The binder covers a patch of a DUF1330 domain-containing protein from Gordonia sp., where a helix lies beside strands and a short loop. The binder is an antibody Fv with a heavy chain (HC) and a light chain (LC). All structures and binding outcomes here are predicted, not measured.

Target sequence: MELCCLIWATQGNAEGATEYEDEVLALLPDYGGEVVARAIGPGLDDMPHETQFLRLPDQQSLDAYLGDPRRLELNDQREELIERTIVYPVRVTGHR

Starting design: VH: EVQLVESGGGLVQPGGSLRLSCAASGFIFDDSAAHWVRQAPGKGLEWVAATDLEDGSTTYADSVKGRFTISADTSKNTAYLQMNSLRAEDTAVYYCARSWLAALPYFPYWGQGTLVTVSS VL: DIQMTQSPSSLSASVGDRVTITCRASQSISNSLAWYQQKPGKAPKLLIYSAILENSGVPSRFSGSRSGTDFTLTISSLQPEDFATYYCQQSYSPITFGQGTKVEIK

Predicted structure:
């Protein structure tokens, strides 16, 4: 399954939010997941700082990733750095 | 925009049959799943049945196994619930619900429900 | 089947209150849980899925969390439109719902 993740950093924390996302995205391969694409922008005018397209095998892999103890250890940092996250299913298409 | 419209509810005597329909529009995923969820008057939600719209597999709550049959006609974007051997305890509003994907069995989409009353 | 036990079954609250609703699973279900809001005569509305993920268009005052087999829906500052019945739903095995929590105006 393929997911779109939209991420807004808290005021003044775009770099820290990117570093947090670097750490948690590095865990995806342990669950058979991958980053299909990741766009990092300046977060202008209510636009997200990051847009990510992820691929995971199934619900169980997604749920295990979200509940990984290494992610849970970062909860205080996440609360400081991430203002909002929106995740929803998509179909990633491309033409090469 | 996704829309779900149920039909086929009504009053029926115990032992009777009804067929519910759920017409769907606005979906972009072929691998969604259709579900029926019911709610007896003044009671909570009870899941009834599901069909995977890609592979056609079905699952049922124990309370309806052998009496109810879920099916779908993907060419018409319509799911069905055939209800046989109806009992008073089957009286409920029946909701059609759809997941984004069969692999994510959460219900972002619901119809407004159709009432089934089973009484003598 | 996995039983989902909600608490409280009902509560009264004022606008602006912080409201917490708990759902306990009878066994481990990972993060396979959703929260729904239902108003009288209306279909349920998906608020939270995978225990912590907010559905599109859901106000940020709604949040989900997990501790073991205990799941929590929090409304940080209750609004007039939030008076409703709330249901949890597990999706780890055959789907089951909690019995509901009614949030009423004090």

Numbering runs sequentially along each chain, and residues without an HC or LC label belong to the target. Initially, the LC meets the helix at Gln59, Asp63 and Leu66 and a strand at Val87, while the HC covers Met1, Gln59 and Pro89 through Arg91. Each variant is built on, and compared with, the best design so far, called the incumbent.

## Variant 1: CDR-L1 and CDR-L2

Combining LC Asn31→Phe, Ser32→Lys and Asn55→Leu is predicted to leave the binder far better able to bind. LC Asn31 rests only against Asp63, whereas the phenylalanine ring also reaches Leu66 and Gly67. LC Lys32 trades serine's hydrogen bonds to Gln59 and Asp63 for a salt bridge to Asp63, a hydrogen bond to Gln60 and packing against Gln59. LC position 55, previously without steady contact, gains a backbone hydrogen bond to Arg84.

Nearby, LC Glu54 now forms a salt bridge with Arg84 and a backbone hydrogen bond with Val87. LC Ser30 meets Asp63, while LC Ser50 loses its hydrogen bond there. Broader packing and paired charges plausibly explain the gain, though no edit can be credited alone. All three carry forward.

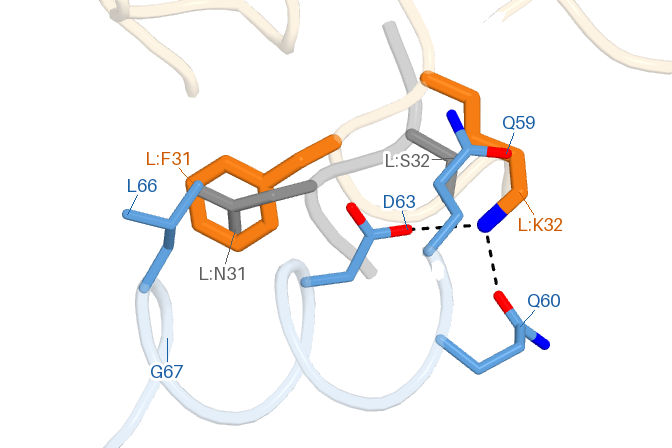
LC Asn31→Phe and Ser32→Lys beside Gln59, Gln60, Asp63, Leu66 and Gly67, with old side chains gray, new ones orange and target residues blue. These views use one predicted model apiece and draw its polar contacts as dashes; some don't hold up in repeat predictions, and the text doesn't count them.

## Variant 2: CDR-H1, CDR-L2 and CDR-L3

With HC Phe29→Leu, LC Leu53→Phe and LC Tyr92→Asp, modelled binding is much weaker than the incumbent's. No reliable complex emerges, so only the old contacts can guide us. HC Phe29 covers Pro89, Val90 and Arg91, LC Leu53 fits against Leu66 and Val87, and LC Tyr92 grazes Gln60. Shrinking the first or enlarging the second could spoil the fit.

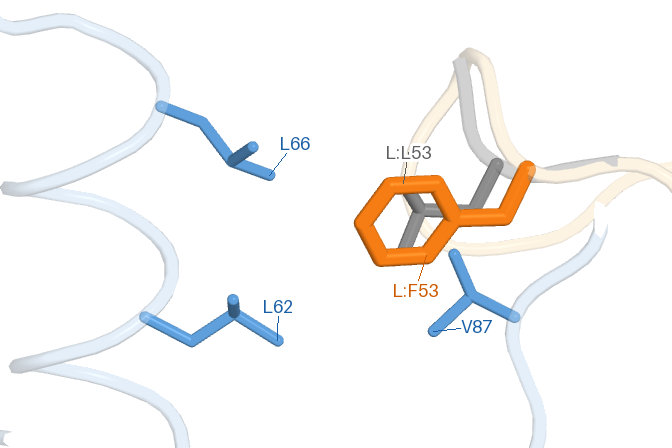
LC Leu53→Phe near Leu62, Leu66 and Val87.

## Variant 3: CDR-H3

The variant with HC Leu101→Ser, Leu104→Ser and Pro105→Val is likely a far looser binder, and its placement is uncertain. In the incumbent, HC Leu104 lies against Met1 and Gln59, while the other two make only glancing contacts. The serines remove nonpolar surface, and replacing proline may relax the loop; either could contribute.

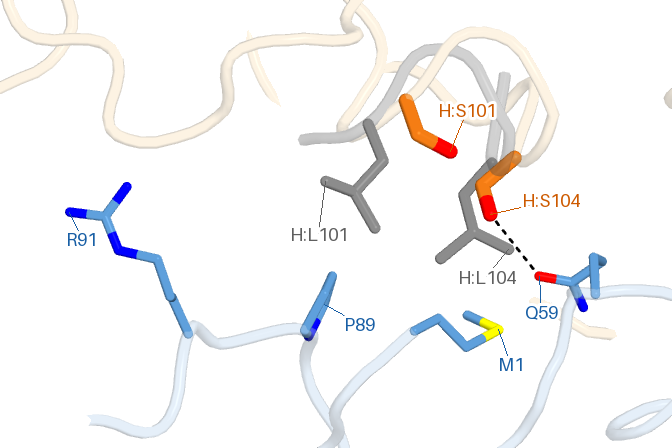
HC Leu104→Ser and Leu101→Ser with Met1, Gln59, Pro89 and Arg91.

## Variant 4: HC position 99

Bearing HC Ser99→Thr, the binder is expected to bind with about the same strength. Neither side chain steadily touches the target, so the added methyl group apparently has little to offer. The incumbent stays.

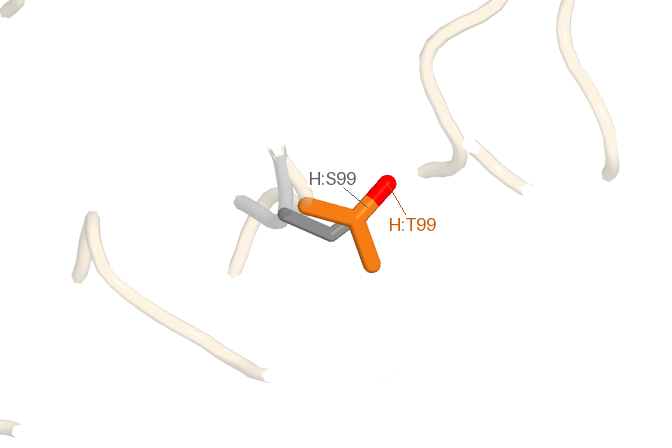
HC Ser99→Thr, with no target residue close enough to draw.

## Variant 5: LC position 31

For LC Phe31→Arg, the computed result is a large loss. The ring spans Asp63, Leu66 and Gly67, and without it no dependable binding arrangement is found. Arginine might seem a natural partner for Asp63, but this lone edit suggests that the site prefers a flat, nonpolar face to a flexible, charged chain.

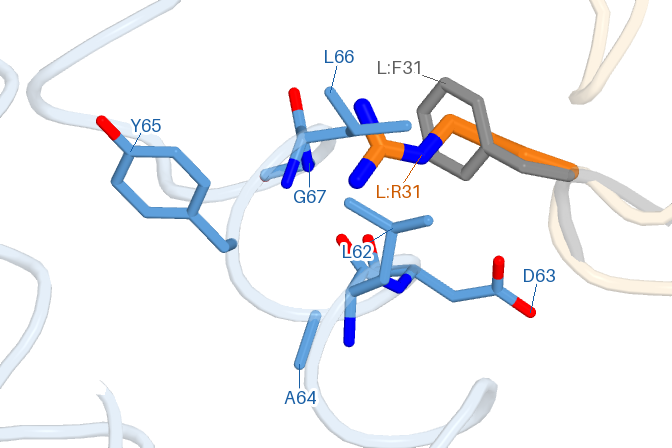
LC Phe31→Arg, laid onto the incumbent's pose, beside the stretch from Leu62 to Gly67.

## Variant 6: CDR-H1 and CDR-L2

After HC Asp31→Gly, LC Ser50→Asp and LC Leu55→Phe, predicted binding is sharply reduced. The binder docks differently: LC position 55 leaves Arg84 and lands on Met1 and Gln59. HC position 31 loses its salt bridge to Arg91 and merely brushes Ile86, and LC position 50 loses its light contact with Leu62 and Leu66. Removing one charge pair and adding an acid near the helix bearing Asp63 may both disfavor the original arrangement.

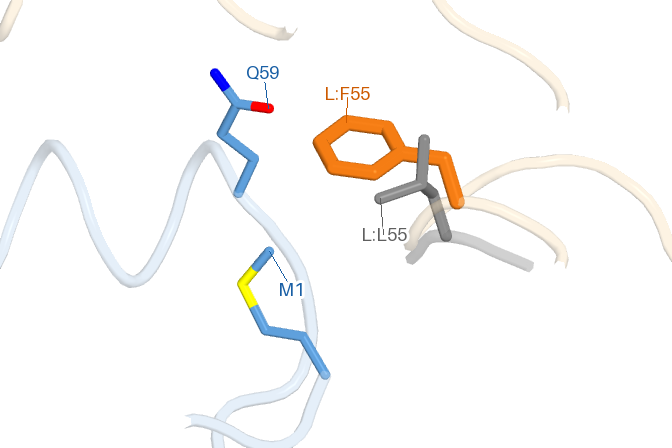
LC Leu55→Phe near Met1 and Gln59, with the old binder laid onto the new pose.

## Variant 7: CDR-H3, CDR-L1 and CDR-L2

HC Trp100→Met, LC Ser30→Lys and LC Ile52→Trp together are predicted to leave the binder far less able to bind. The model cannot settle on a complex. In the incumbent, HC Trp100 rests on Pro89, LC Ser30 hydrogen-bonds to Asp63, and LC Ile52 meets Leu66. Losing a ring over proline or crowding Leu66 might be responsible.

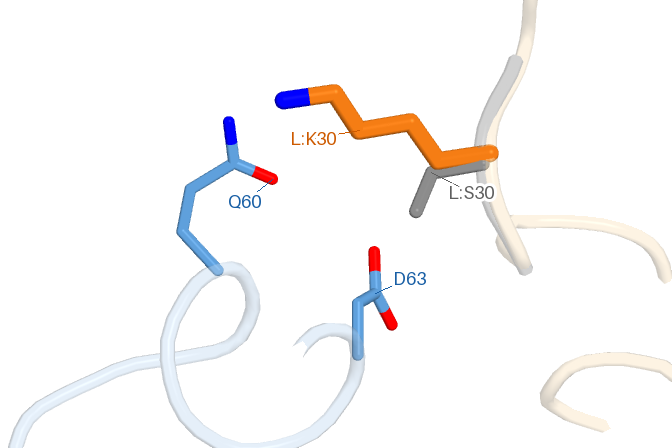
LC Ser30→Lys, laid onto the incumbent's pose, near Gln60 and Asp63.

## Variant 8: CDR-L1 and CDR-L2

With LC Phe31→Ser, Ser50→Thr and Ser56→Ile, computed binding falls far below the incumbent's. Again there is no trustworthy pose. Serine is too small to cover the helix as LC Phe31 does, which fits variant 5. However, added bulk at LC Ser50, near Leu62 and Leu66, or at LC Ser56, against Ile86, could also matter.

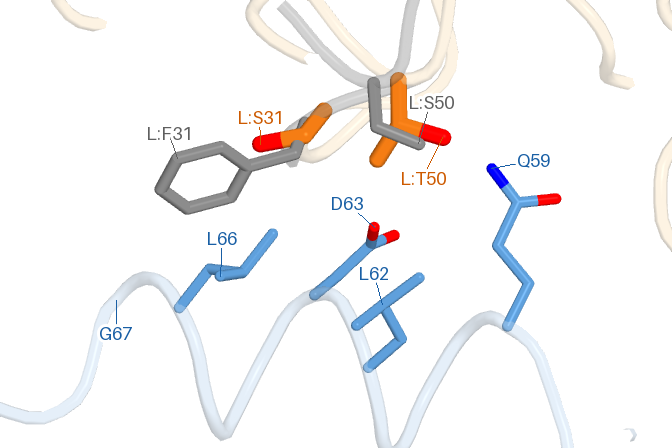
LC Phe31→Ser and Ser50→Thr with Gln59, Leu62, Asp63, Leu66 and Gly67.

## Variant 9: LC position 49

The LC Tyr49→Trp variant is likely a tighter binder than the incumbent. Tyrosine at this framework position hydrogen-bonds to the backbone of Val87. Tryptophan keeps such a bond and adds packing against Leu62, Val87 and Pro89. Its larger ring system seems to fill the nonpolar space between helix and strand while still satisfying the backbone. The edit carries forward.

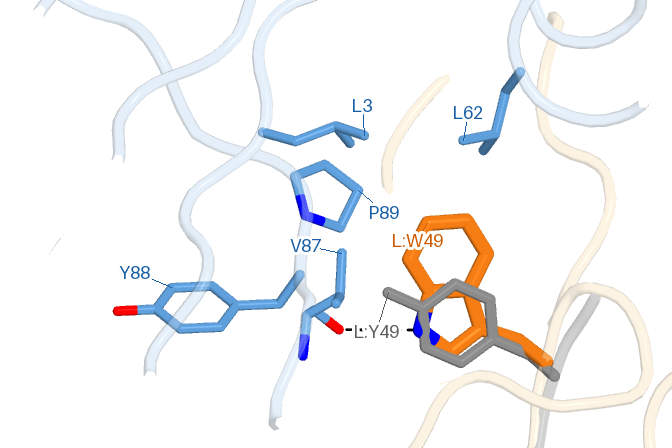
LC Tyr49→Trp among Leu3, Leu62, Val87, Tyr88 and Pro89.

## Variant 10: HC position 104

Bearing HC Leu104→Glu, the binder is predicted to bind much less strongly. Glutamate still touches Gln59 but gives up leucine's contact with Met1. Gln59 also loses its hydrogen bond to HC Tyr106 and its packing with LC Lys32, though it gains a hydrogen bond to LC Ser50. Together with variant 3, this suggests that the position needs a hydrophobic side chain.

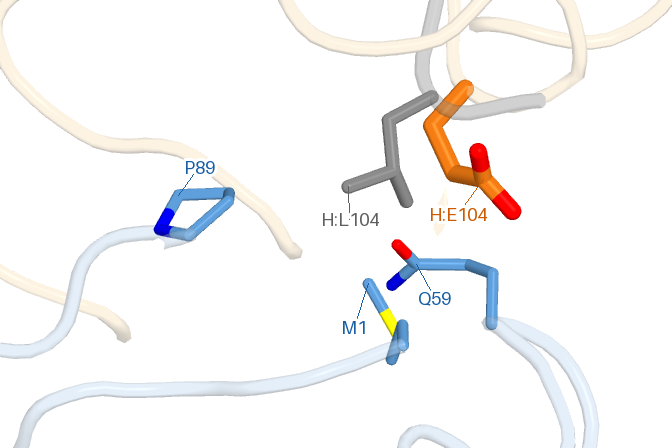
HC Leu104→Glu beside Met1, Gln59 and Pro89.

## Variant 11: HC position 52

For HC Asp52→Ser, the modelled result is rough parity with the incumbent. Neither residue holds a steady target contact, so this charge appears dispensable. HC Leu104 picks up contact with Pro89 without evident benefit, and the edit is not kept.

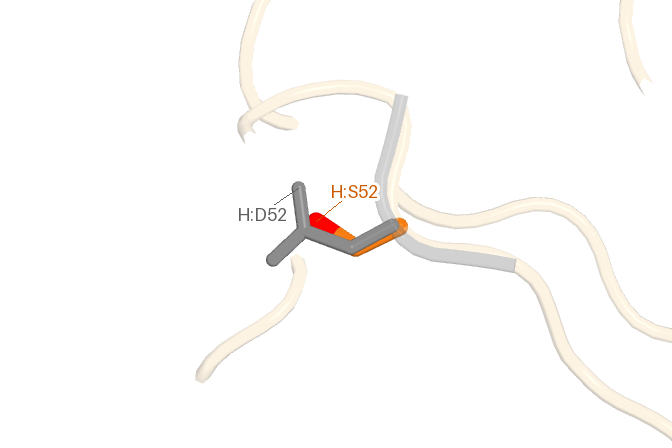
HC Asp52→Ser, with no target residue within drawing range.

## Variant 12: LC position 30

After LC Ser30→Gly, expected binding is essentially unchanged. Serine leans on Asp63, while glycine only skims it, so this contact seems to contribute little. The incumbent remains.

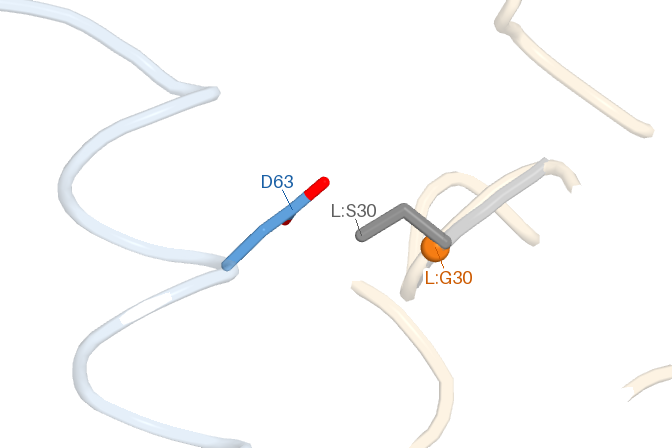
LC Ser30→Gly next to Asp63.

## Variant 13: CDR-H1, CDR-L1 and CDR-L2

HC Phe27→Val, LC Phe31→Leu and LC Ser50→Arg are predicted to leave the binder much less able to bind. No convincing complex forms in the model. HC Phe27 only grazes Arg91, though it may support its own loop. Leucine lacks the flat face that LC Phe31 lays on the helix, and arginine may not fit where LC Ser50 brushes Leu62, Asp63 and Leu66. These effects cannot be separated.

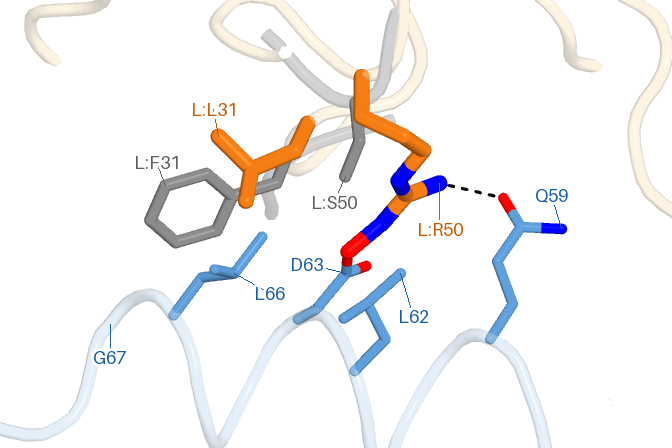
LC Ser50→Arg and Phe31→Leu with Gln59, Leu62, Asp63, Leu66 and Gly67.

## Variant 14: HC position 103

With HC Ala103→Asn, modelled binding is about as strong as the incumbent's. Both residues make only marginal contact with Gln59, and the new amide finds no hydrogen-bond partner on the target. The edit is left behind.

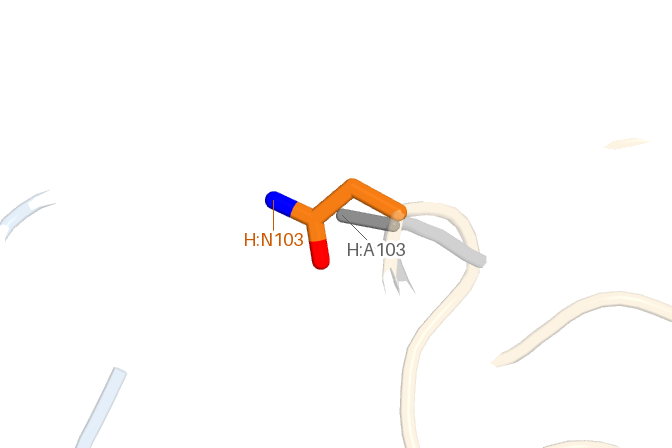
HC Ala103→Asn, with no target residue near enough to show.

## Variant 15: LC position 91

The LC Ser91→Arg variant is likely on par with the incumbent. Serine scarcely reaches Gln59, whereas arginine hydrogen-bonds to it, and LC Ser50 does so too. The cost of taking these polar groups out of water may offset the new bonds. The incumbent is retained.

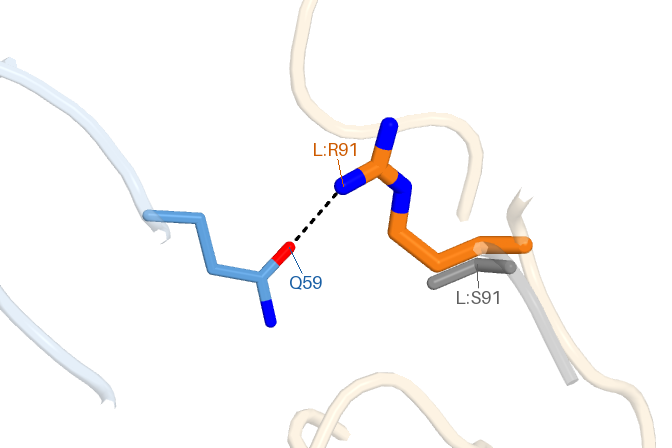
LC Ser91→Arg beside Gln59.

## What this target wants

The best design is variant 9, carrying LC Asn31→Phe, Ser32→Lys, Tyr49→Trp and Asn55→Leu. Its complex is confidently modelled, and its predicted binding is far better than the starting design's.

Final design: VH: EVQLVESGGGLVQPGGSLRLSCAASGFIFDDSAAHWVRQAPGKGLEWVAATDLEDGSTTYADSVKGRFTISADTSKNTAYLQMNSLRAEDTAVYYCARSWLAALPYFPYWGQGTLVTVSS VL: DIQMTQSPSSLSASVGDRVTITCRASQSISFKLAWYQQKPGKAPKLLIWSAILELSGVPSRFSGSRSGTDFTLTISSLQPEDFATYYCQQSYSPITFGQGTKVEIK

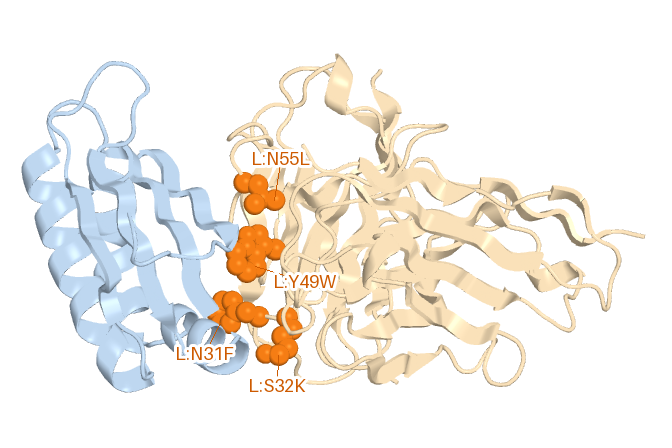
The final complex, with the target pale blue, the binder pale orange and side chains that differ from the start as orange spheres.

The predictions favor broad nonpolar contacts flanked by paired charges. Single edits give the clearest support for three positions: phenylalanine at LC 31 over Asp63, Leu66 and Gly67; tryptophan at LC 49 against Leu62, Val87 and Pro89; and leucine at HC 104 against Met1 and Gln59.

The modelled interface also uses salt bridges from LC Lys32 to Asp63 and LC Glu54 to Arg84, and a hydrogen bond from HC Tyr106 to Gln59. Aromatic HC Phe29 and Trp100 cover the Pro89 region, and aliphatic LC Ile52 and Leu53 meet Leu66. None of these is tested alone.

The predictions argue against arginine at LC 31 and glutamate at HC 104, and more tentatively against enlarging LC Ser50. The edits tried at HC 52, 99 and 103 and LC 30 and 91 make little predicted difference, even when they add hydrogen bonds to Gln59.